The target is a peptidase C-terminal archaeal/bacterial domain-containing protein from unclassified Acidobacteriota.

Target sequence: MLMRRSLSILLLLLAGCGGNTTTAPTTSTDTGSTTTVSAPTTSEVWTSVLPVGGFKFYSFAVAVNGTVNITLTQARGQFVPSTVQLAIGVGQPSGTDCTTTQTVTAAASATPQVTTTLGPGTYCARVADIGNLFAPATFVVQIDHP

Starting minibinder: QEVRRRPRRPGLDAFIDAFRDYLENDLGLDPDDFDGEFRFMRRNNRYYGSAQDGDYYIRAYSDRDREYYVFRRVQ

Predicted structure:
């Protein structure tokens, strides 16, 4: 007859809430019209080379409805002025291109050129020469999204 | 070969700088003449990076709870 000592230590695992300090920070009025807009939680930085007369795009996934910021932070190269204006847009992938729903013409800046609210899904950022390049440009794009 | 670096400052920009230093100092590549694409991401308080240039495929990451960046060439 083998009497085993029970490991009673495991029975002391009460699911103590970690200090009960956090309640749901937001109580939405439930009328069926409430929409949550999340702040960006993901930052992506994309560096590539834009051909003269060309375009490049970068696909990203939005996990929840929220704010998307697209910032062209740099455009540089031999015979590429730092003030060069390019087309910067956001849209949905369409095979070999990005079908943009919003596009601005702007130079590189530390502040976003495109800010929009997008639901869950797959999207793309697009950079294009609009006739302002005389040589290829190295560019940097930051994409902040939920 | 893995190379491990201790970050000098926090942030995604510091991670990018460390990755560029790895390319230059450990691989002998000029990050400003790099022909391929660079991709960096911050997600869930972790950093990820990659670059591709011809015969080189490089990966990088940080650990959330550790103060190290890891860089490696993947053939």
């Amino acid at each position: 007859m083998l009497m085993r000592r029970s490991l009673s230590i495991l029975l002391l695992l009460l699911a103590g809430c970690g200090g009960n300090t956090t309640t749901a920070p937001t109580t939405s009025t439930d009328t069926g019209s409430t929409t949550t807009v999340s702040a960006p939680t993901t930052s992506e930085v994309w560096t590539s080379v834009l051909p003269v007369g060309g375009f490049k795009f970068y696909s990203f996934a939005v996990a929840v409805n929220g704010t998307v910021n697209i910032t062209l932070t740099q455009a540089r190269g031999q015979f590429v002025p730092s003030t060069v204006q390019l087309a910067i847009g956001v849209g949905q992938p369409s095979g070999t291109d990005c079908t943009t729903t919003q596009t601005v013409t702007a130079a590189a800046s530390a502040t976003p050129q495109v800010t929009t609210t997008l639901g869950p899904g797959t999207y793309c950022a697009r950079v294009a020469d609009i006739g302002n390049l005389f040589a290829p440009a190295t560019f940097v794009v930051q994409i902040d999204h939920p | 070969q893995e190379v491990r670096r201790r970050p000098r400052r926090p942030g995604l920009d510091a991670f990018i700088d460390a990755f560029r230093d790895y390319l230059e100092n450990d691989l002998g590549l000029d990050p400003d003449d790099f022909d391929g694409e660079f991709r960096f991401m911050r997600r869930n308080n972790r950093y990820y990076g990659s670059a591709q240039d011809g015969d080189y495929y490089i990966r990088a990451y940080s650990d959330r709870d550790r103060e190290y960046y890891v860089f490696r060439r993947v053939q």

All structures and binding effects here are computed rather than measured, and they could be mistaken.

## Mutant 1: R42L

The binder's Arg42, in its second strand, pairs backbone to backbone with the target's Ser43, adds another hydrogen bond to it and rests against it. Here is the call for R42L: predicted binding is sharply down.

The mutant has no reliable docked position. Leucine keeps the backbone groups but has no polar tip, which this spot may need.

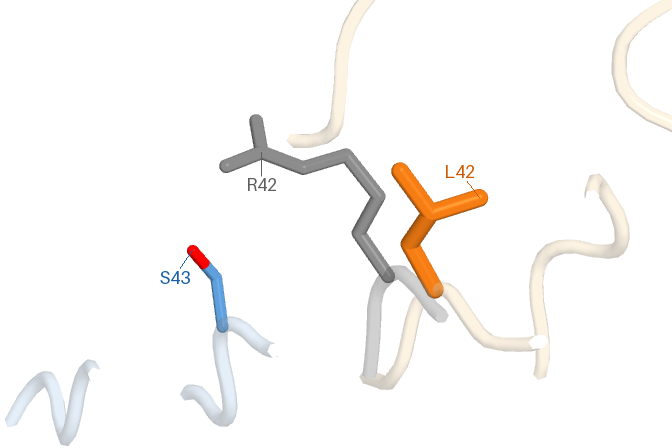
R42L, overlaid on the earlier pose near the target's Ser43, with the old side chain gray, the new one orange and target residues blue. Dashes in these pictures mark polar contacts in a single prediction; the text follows the consensus of the predictions, so the two can differ.

## Mutant 2: L12E and F38E

The binder's Leu12, in the first helix, grazes the target's Ser43 and Val45, while its Phe38 lies against the target's Thr47 and pairs with that backbone. All told, this mutant is predicted to bind much more weakly.

No convincing complex forms. Trading greasy side chains for charges could disrupt either the interface or the binder's fold, and either edit might be responsible.

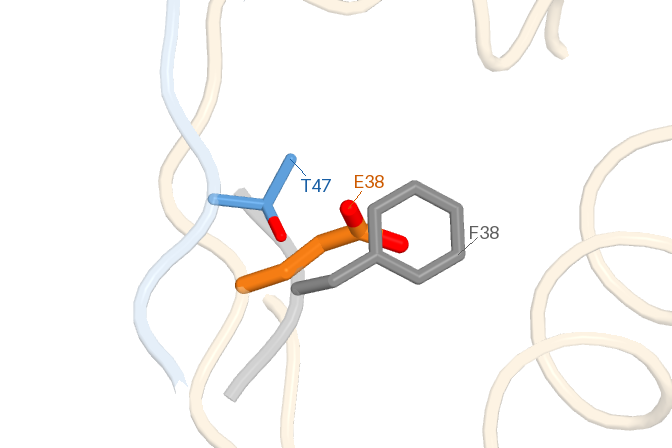
F38E beside the target's Thr47.

## Mutant 3: I16V and F40Y

The binder's Ile16 and Phe40 both press on the target's Val45, and Phe40 also hydrogen-bonds to it through the backbone. If I had to sum up the prediction, it'd be far worse.

The docking becomes uncertain. Valine removes a carbon and tyrosine adds a hydroxyl, so either could spoil a snug, nonpolar fit around Val45.

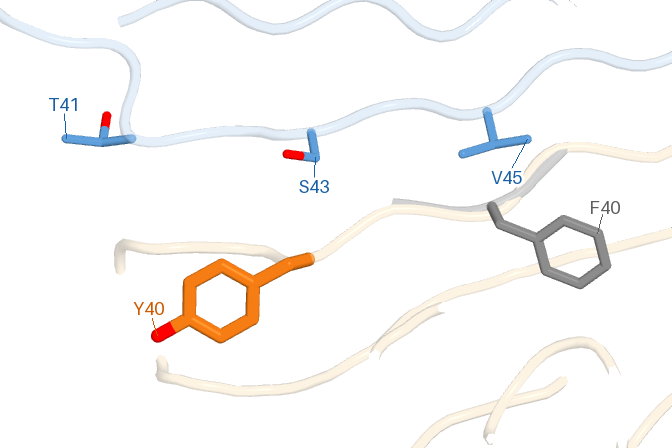
F40Y, overlaid on the earlier pose, with the target's Thr41, Ser43 and Val45.

## Mutant 4: F34K

The binder's Phe34 sits in a loop and has no lasting contact with the target. For F34K, predicted binding is much lower.

The mutant finds no dependable placement. Lost contacts can't explain that, though the ring may help shape the loop leading into the second strand.

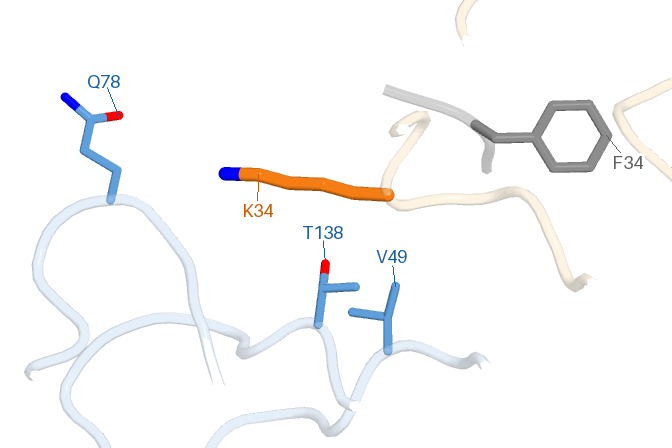
F34K, overlaid on the earlier pose, with the target's Val49, Gln78 and Thr138.

## Mutant 5: P7A

Pro7, in a loop near the binder's N terminus, makes no consistent target contact. Here is the call for P7A: predicted binding is way up.

Ala7 makes none either, so the contacts don't explain the gain. Removing proline's backbone constraint may let the binder settle more favorably. This mutant becomes the baseline.

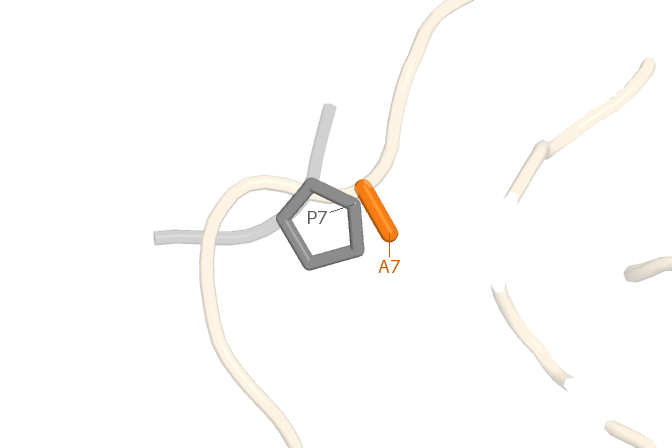
P7A, with no target residue close enough to draw.

## Mutant 6: M41Q

Met41, in the binder's second strand, leans on the target's Thr42 and Glu44. All told, the M41Q mutant is expected to bind far more weakly.

The complex loses its well-defined arrangement. Glutamine has similar reach but ends in a polar amide, which suggests that methionine's nonpolar surface matters even beside these polar neighbors.

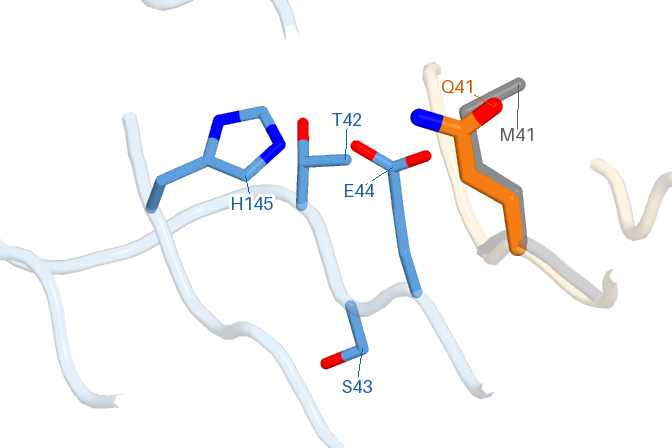
M41Q, overlaid on the earlier pose, with the target's Thr42, Ser43, Glu44 and His145.

## Mutant 7: F40V and R43H

The binder's Phe40 covers the target's Val45 and pairs with its backbone, while the binder's Arg43 only brushes the target's Thr42. In short, the forecast for this pair is much worse.

No trustworthy pose emerges. Valine suits a strand but fills far less space than phenylalanine, a plausible cause that can't be separated from R43H.

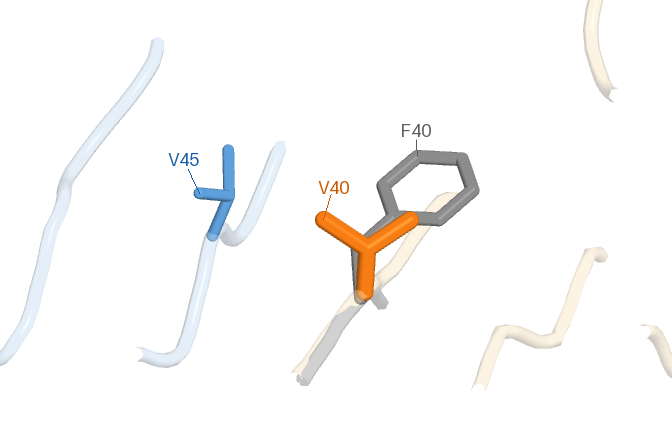
F40V, overlaid on the earlier pose, beside the target's Val45.

## Mutant 8: R42D

In the baseline, the binder's Arg42 pairs with and rests on the target's Ser43, and also hydrogen-bonds to the backbone of the target's Thr41. For R42D, modelled binding is far lower.

The binder has no clear placement. Aspartate is polar, but short and negative. Like leucine, it lacks arginine's long reach and hydrogen-bond donors, which may be what this position needs.

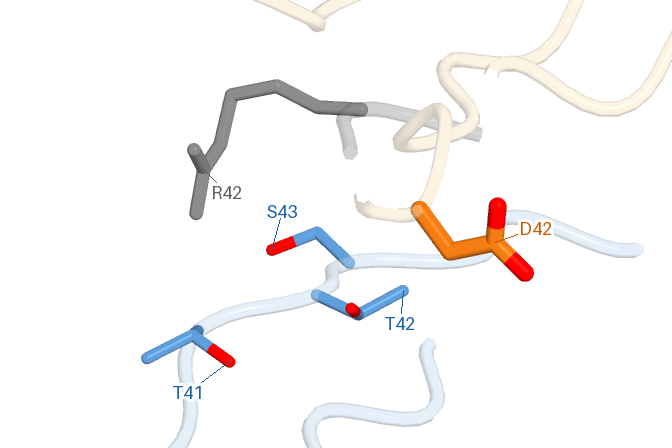
R42D, overlaid on the earlier pose, with the target's Thr41, Thr42 and Ser43.

## Mutant 9: E37W

The binder's Glu37 hydrogen-bonds to the target's Trp46 and Ser48 and nestles against the serine. The call for E37W: predicted binding is steeply down.

The docking is no longer credible. Tryptophan probably gives up glutamate's hydrogen-bond acceptors while crowding a polar site.

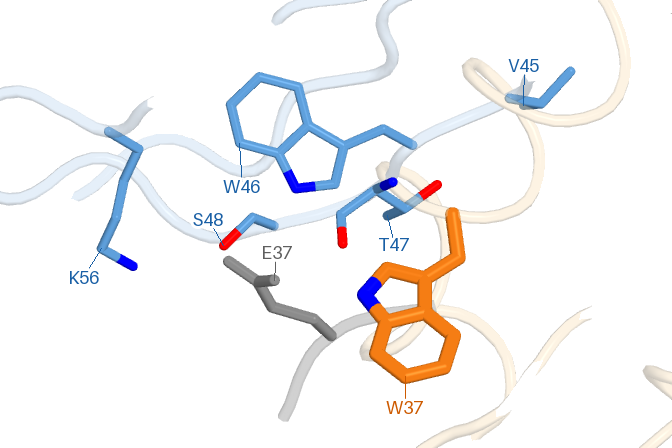
E37W, overlaid on the earlier pose, with target residues including Trp46, Ser48 and Lys56.

## Mutant 10: E37D and R43Q

These edits shorten the binder's Glu37, partner of the target's Trp46 and Ser48, and neutralize its Arg43, which skims the target's Thr42. All told, the mutant is predicted to bind much less strongly.

It has no settled pose. Aspartate keeps the charge but may not reach the same partners, although R43Q could also be responsible.

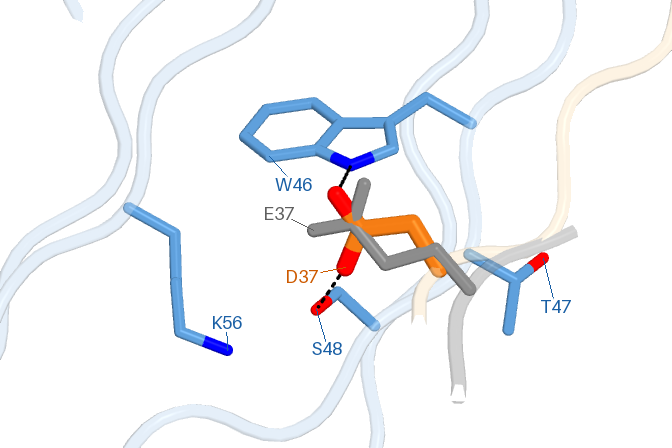
E37D with the target's Trp46, Thr47, Ser48 and Lys56.

## Mutant 11: L12F

The binder's Leu12 makes only glancing contact with the target's Ser43 and Val45. If I had to sum up the L12F prediction in a word, it'd be better.

The pose shifts, and Phe12 sits firmly against both residues. The larger ring probably bridges a gap between helix and target, adding nonpolar cover beside Ile16 and Phe40. The baseline now carries P7A and L12F.

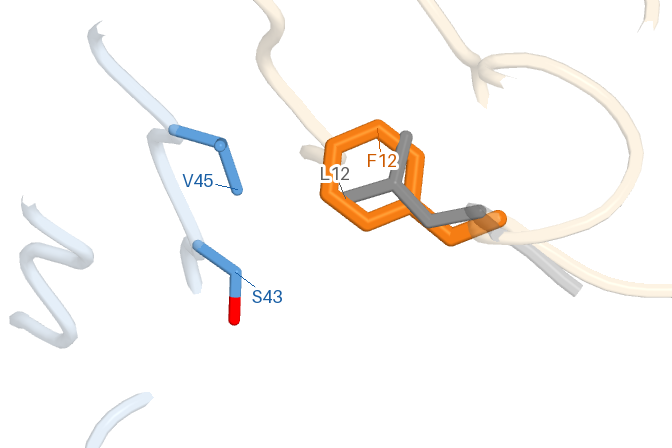
L12F with the target's Ser43 and Val45, the old binder overlaid on the new pose.

## Mutant 12: F34K

F34K returns on the updated baseline, where the binder's Phe34 still has no persistent target contact. For this mutant, predicted binding is much lower.

Lys34 lies against the target's Val49, but the binder moves and its Glu37 stops resting on the target's Ser48. The new contact apparently fails to make up for the rearrangement.

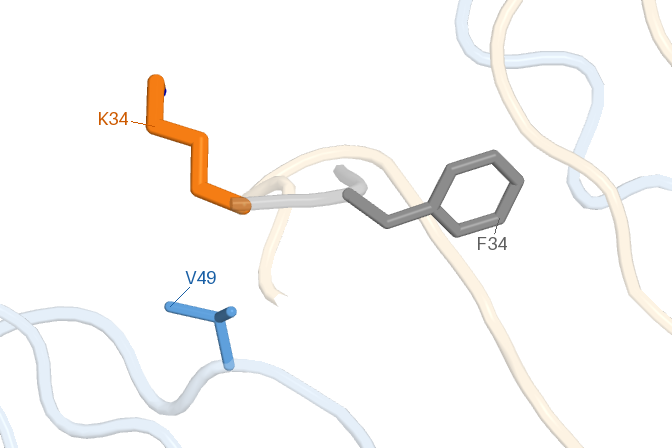
F34K beside the target's Val49, the old binder overlaid on the new pose.

## Mutant 13: G36S

Gly36, early in the binder's second strand, lightly touches the target's Thr47 and Ser48. Here is the call for G36S: expected binding is sharply down.

Ser36 touches them just as lightly. The pose shifts, bringing the binder's Phe34 against the target's Val49 and letting its Arg43 hydrogen-bond to the target's Thr42. These added contacts don't explain the drop; perhaps this loop-to-strand junction needs glycine's flexibility while Phe34 is present.

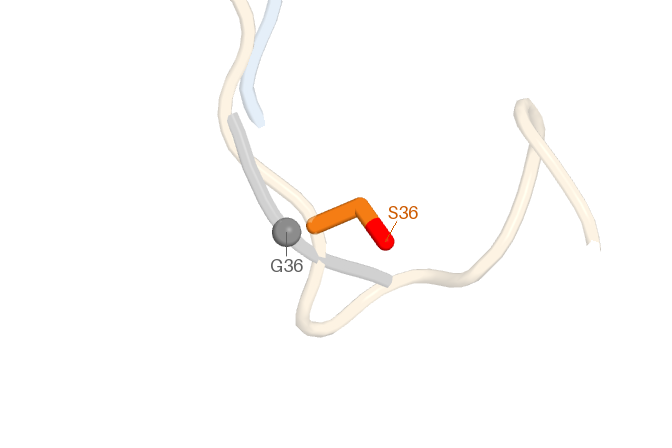
G36S, with no target residue near enough to draw.

## Mutant 14: F34K and M41I

The binder's Phe34 has no regular target partner, while its Met41 spans the target's Thr42 and Glu44. All told, this mutant is predicted to bind far more weakly.

In a shifted pose, Lys34 meets the target's Val49, Ile41 keeps only Glu44, and the binder's Glu37 no longer rests on the target's Ser48. Isoleucine may lack methionine's reach, but F34K alone already brings a large predicted loss, so the effect of M41I is unclear.

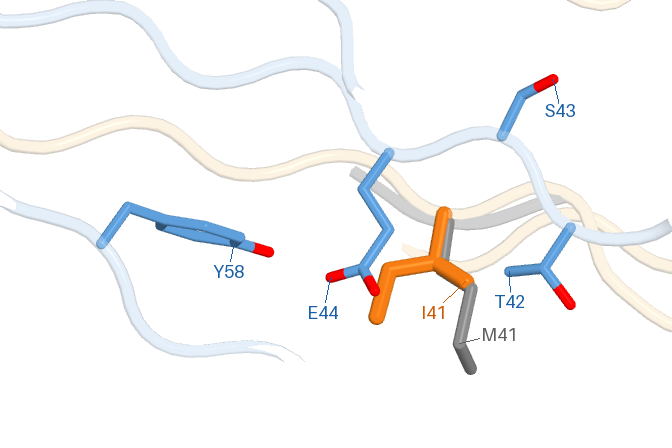
M41I with the target's Thr42, Ser43, Glu44 and Tyr58, the old binder overlaid on the new pose.

## Mutant 15: R43A and Y48F

The binder's Arg43 grazes the target's Thr41 and Thr42, and its Tyr48, in the third strand, has no stable target contact. Summed up, the prediction is far worse.

The pose moves, yet Ala43 still grazes both threonines and Phe48 gains no partner. The contacts leave this loss unexplained, and neither edit can be singled out.

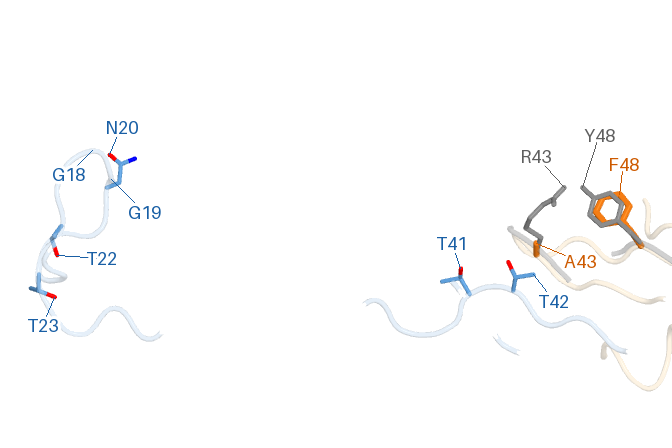
R43A and Y48F, with target residues including Asn20, Thr22, Thr41 and Thr42.

## Mutant 16: R43H and Y61F

The binder's Arg43 skims the target's Thr41 and Thr42, while its Tyr61, in the fourth strand, makes no sustained target contact. For this pair, computed binding is much lower.

No reliable complex appears, and such faint contacts don't say why. Every mutant replacing Arg43 has fared poorly, but always with a second edit, so its importance remains a suspicion.

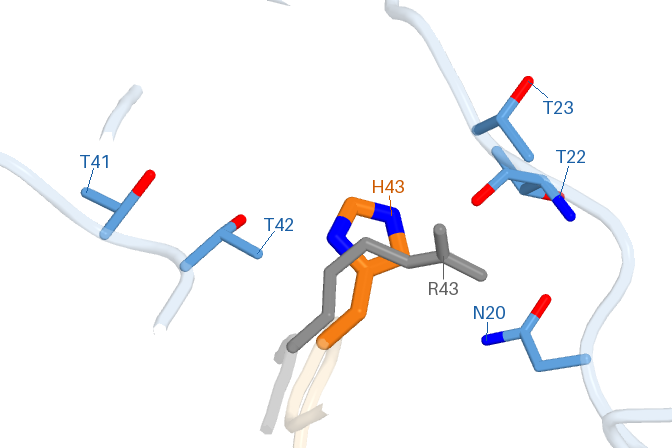
R43H, overlaid on the earlier pose, with target residues including Asn20, Thr41 and Thr42.

## Mutant 17: F34K and G36S

This mutant combines edits at the binder's Phe34, which has no steady target partner, and Gly36, which brushes the target's Thr47 and Ser48. Here is the call: predicted binding is up.

The pose shifts. Ser36 makes a backbone hydrogen bond with the target's Ser48, Lys34 grazes the target's Val49 and Lys56, and the binder's Asp32 gains a hydrogen bond to the target's Thr138. The binder's Glu37 and Phe38 stop resting on Ser48 and Thr47, respectively, but keep their hydrogen bonds.

Each edit alone causes a large predicted loss on the same baseline, so the gain belongs to the pair. Together they may reshape the loop and extend its hydrogen bonding along the target. Both join the baseline.

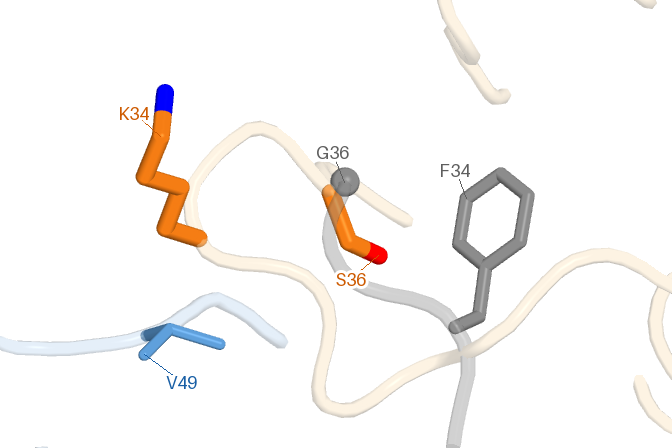
G36S and F34K, with the target's Val49.

## Mutant 18: F40I

The binder's Phe40 lies over the target's Val45 and pairs with its backbone. All told, the F40I mutant is predicted to bind much more weakly.

It has no convincing docked position. Isoleucine is also greasy, so the flat ring's size and shape probably matter, consistent with the earlier mutants carrying valine or tyrosine here.

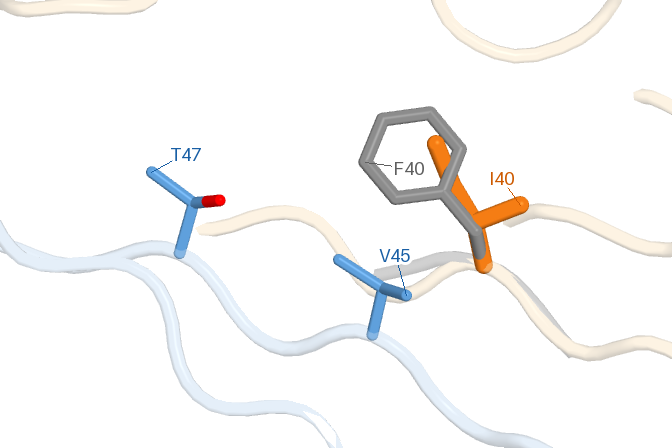
F40I with the target's Val45 and Thr47.

## What this target wants

The best design is mutant 17, carrying P7A, L12F, F34K and G36S. It has a confidently modelled interface and is predicted to bind far better than the start.

Final sequence: QEVRRRARRPGFDAFIDAFRDYLENDLGLDPDDKDSEFRFMRRNNRYYGSAQDGDYYIRAYSDRDREYYVFRRVQ

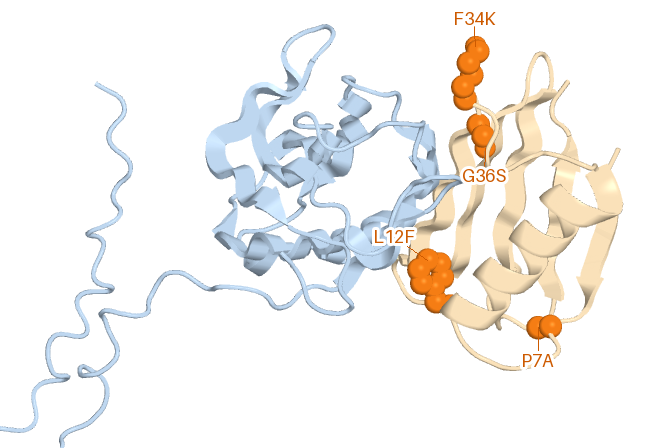
The final complex, with the target pale blue, the binder pale orange and side chains that differ from the start as orange spheres.

The predictions favor a binder strand laid alongside the target's strand, with the backbones of binder residues Phe38, Phe40 and Arg42 pairing with the target's Thr47, Val45 and Ser43. They also favor nonpolar cover over Val45 from the binder's Phe12, Ile16 and Phe40, with aromatic rings at 12 and 40.

Along the binder's strand, the preferred side chains are long: Glu37 for hydrogen bonds to the target's Trp46 and Ser48, Met41 across its Thr42 and Glu44, and Arg42 at its Ser43. The binder's Arg39 rests on the target's Tyr58, and its Asp32 forms a salt bridge with the target's Arg76 and a hydrogen bond with Thr138, though neither binder position was varied. Away from the interface, alanine is favored over proline at binder position 7.

The predictions argue against isoleucine at binder position 40, glutamine at 41, leucine or aspartate at 42 and tryptophan at 37. Paired edits also suggest caution about putting acids at 12 and 38 or replacing Arg43. Lys34 and Ser36 are favored together, and either one without the other is best avoided.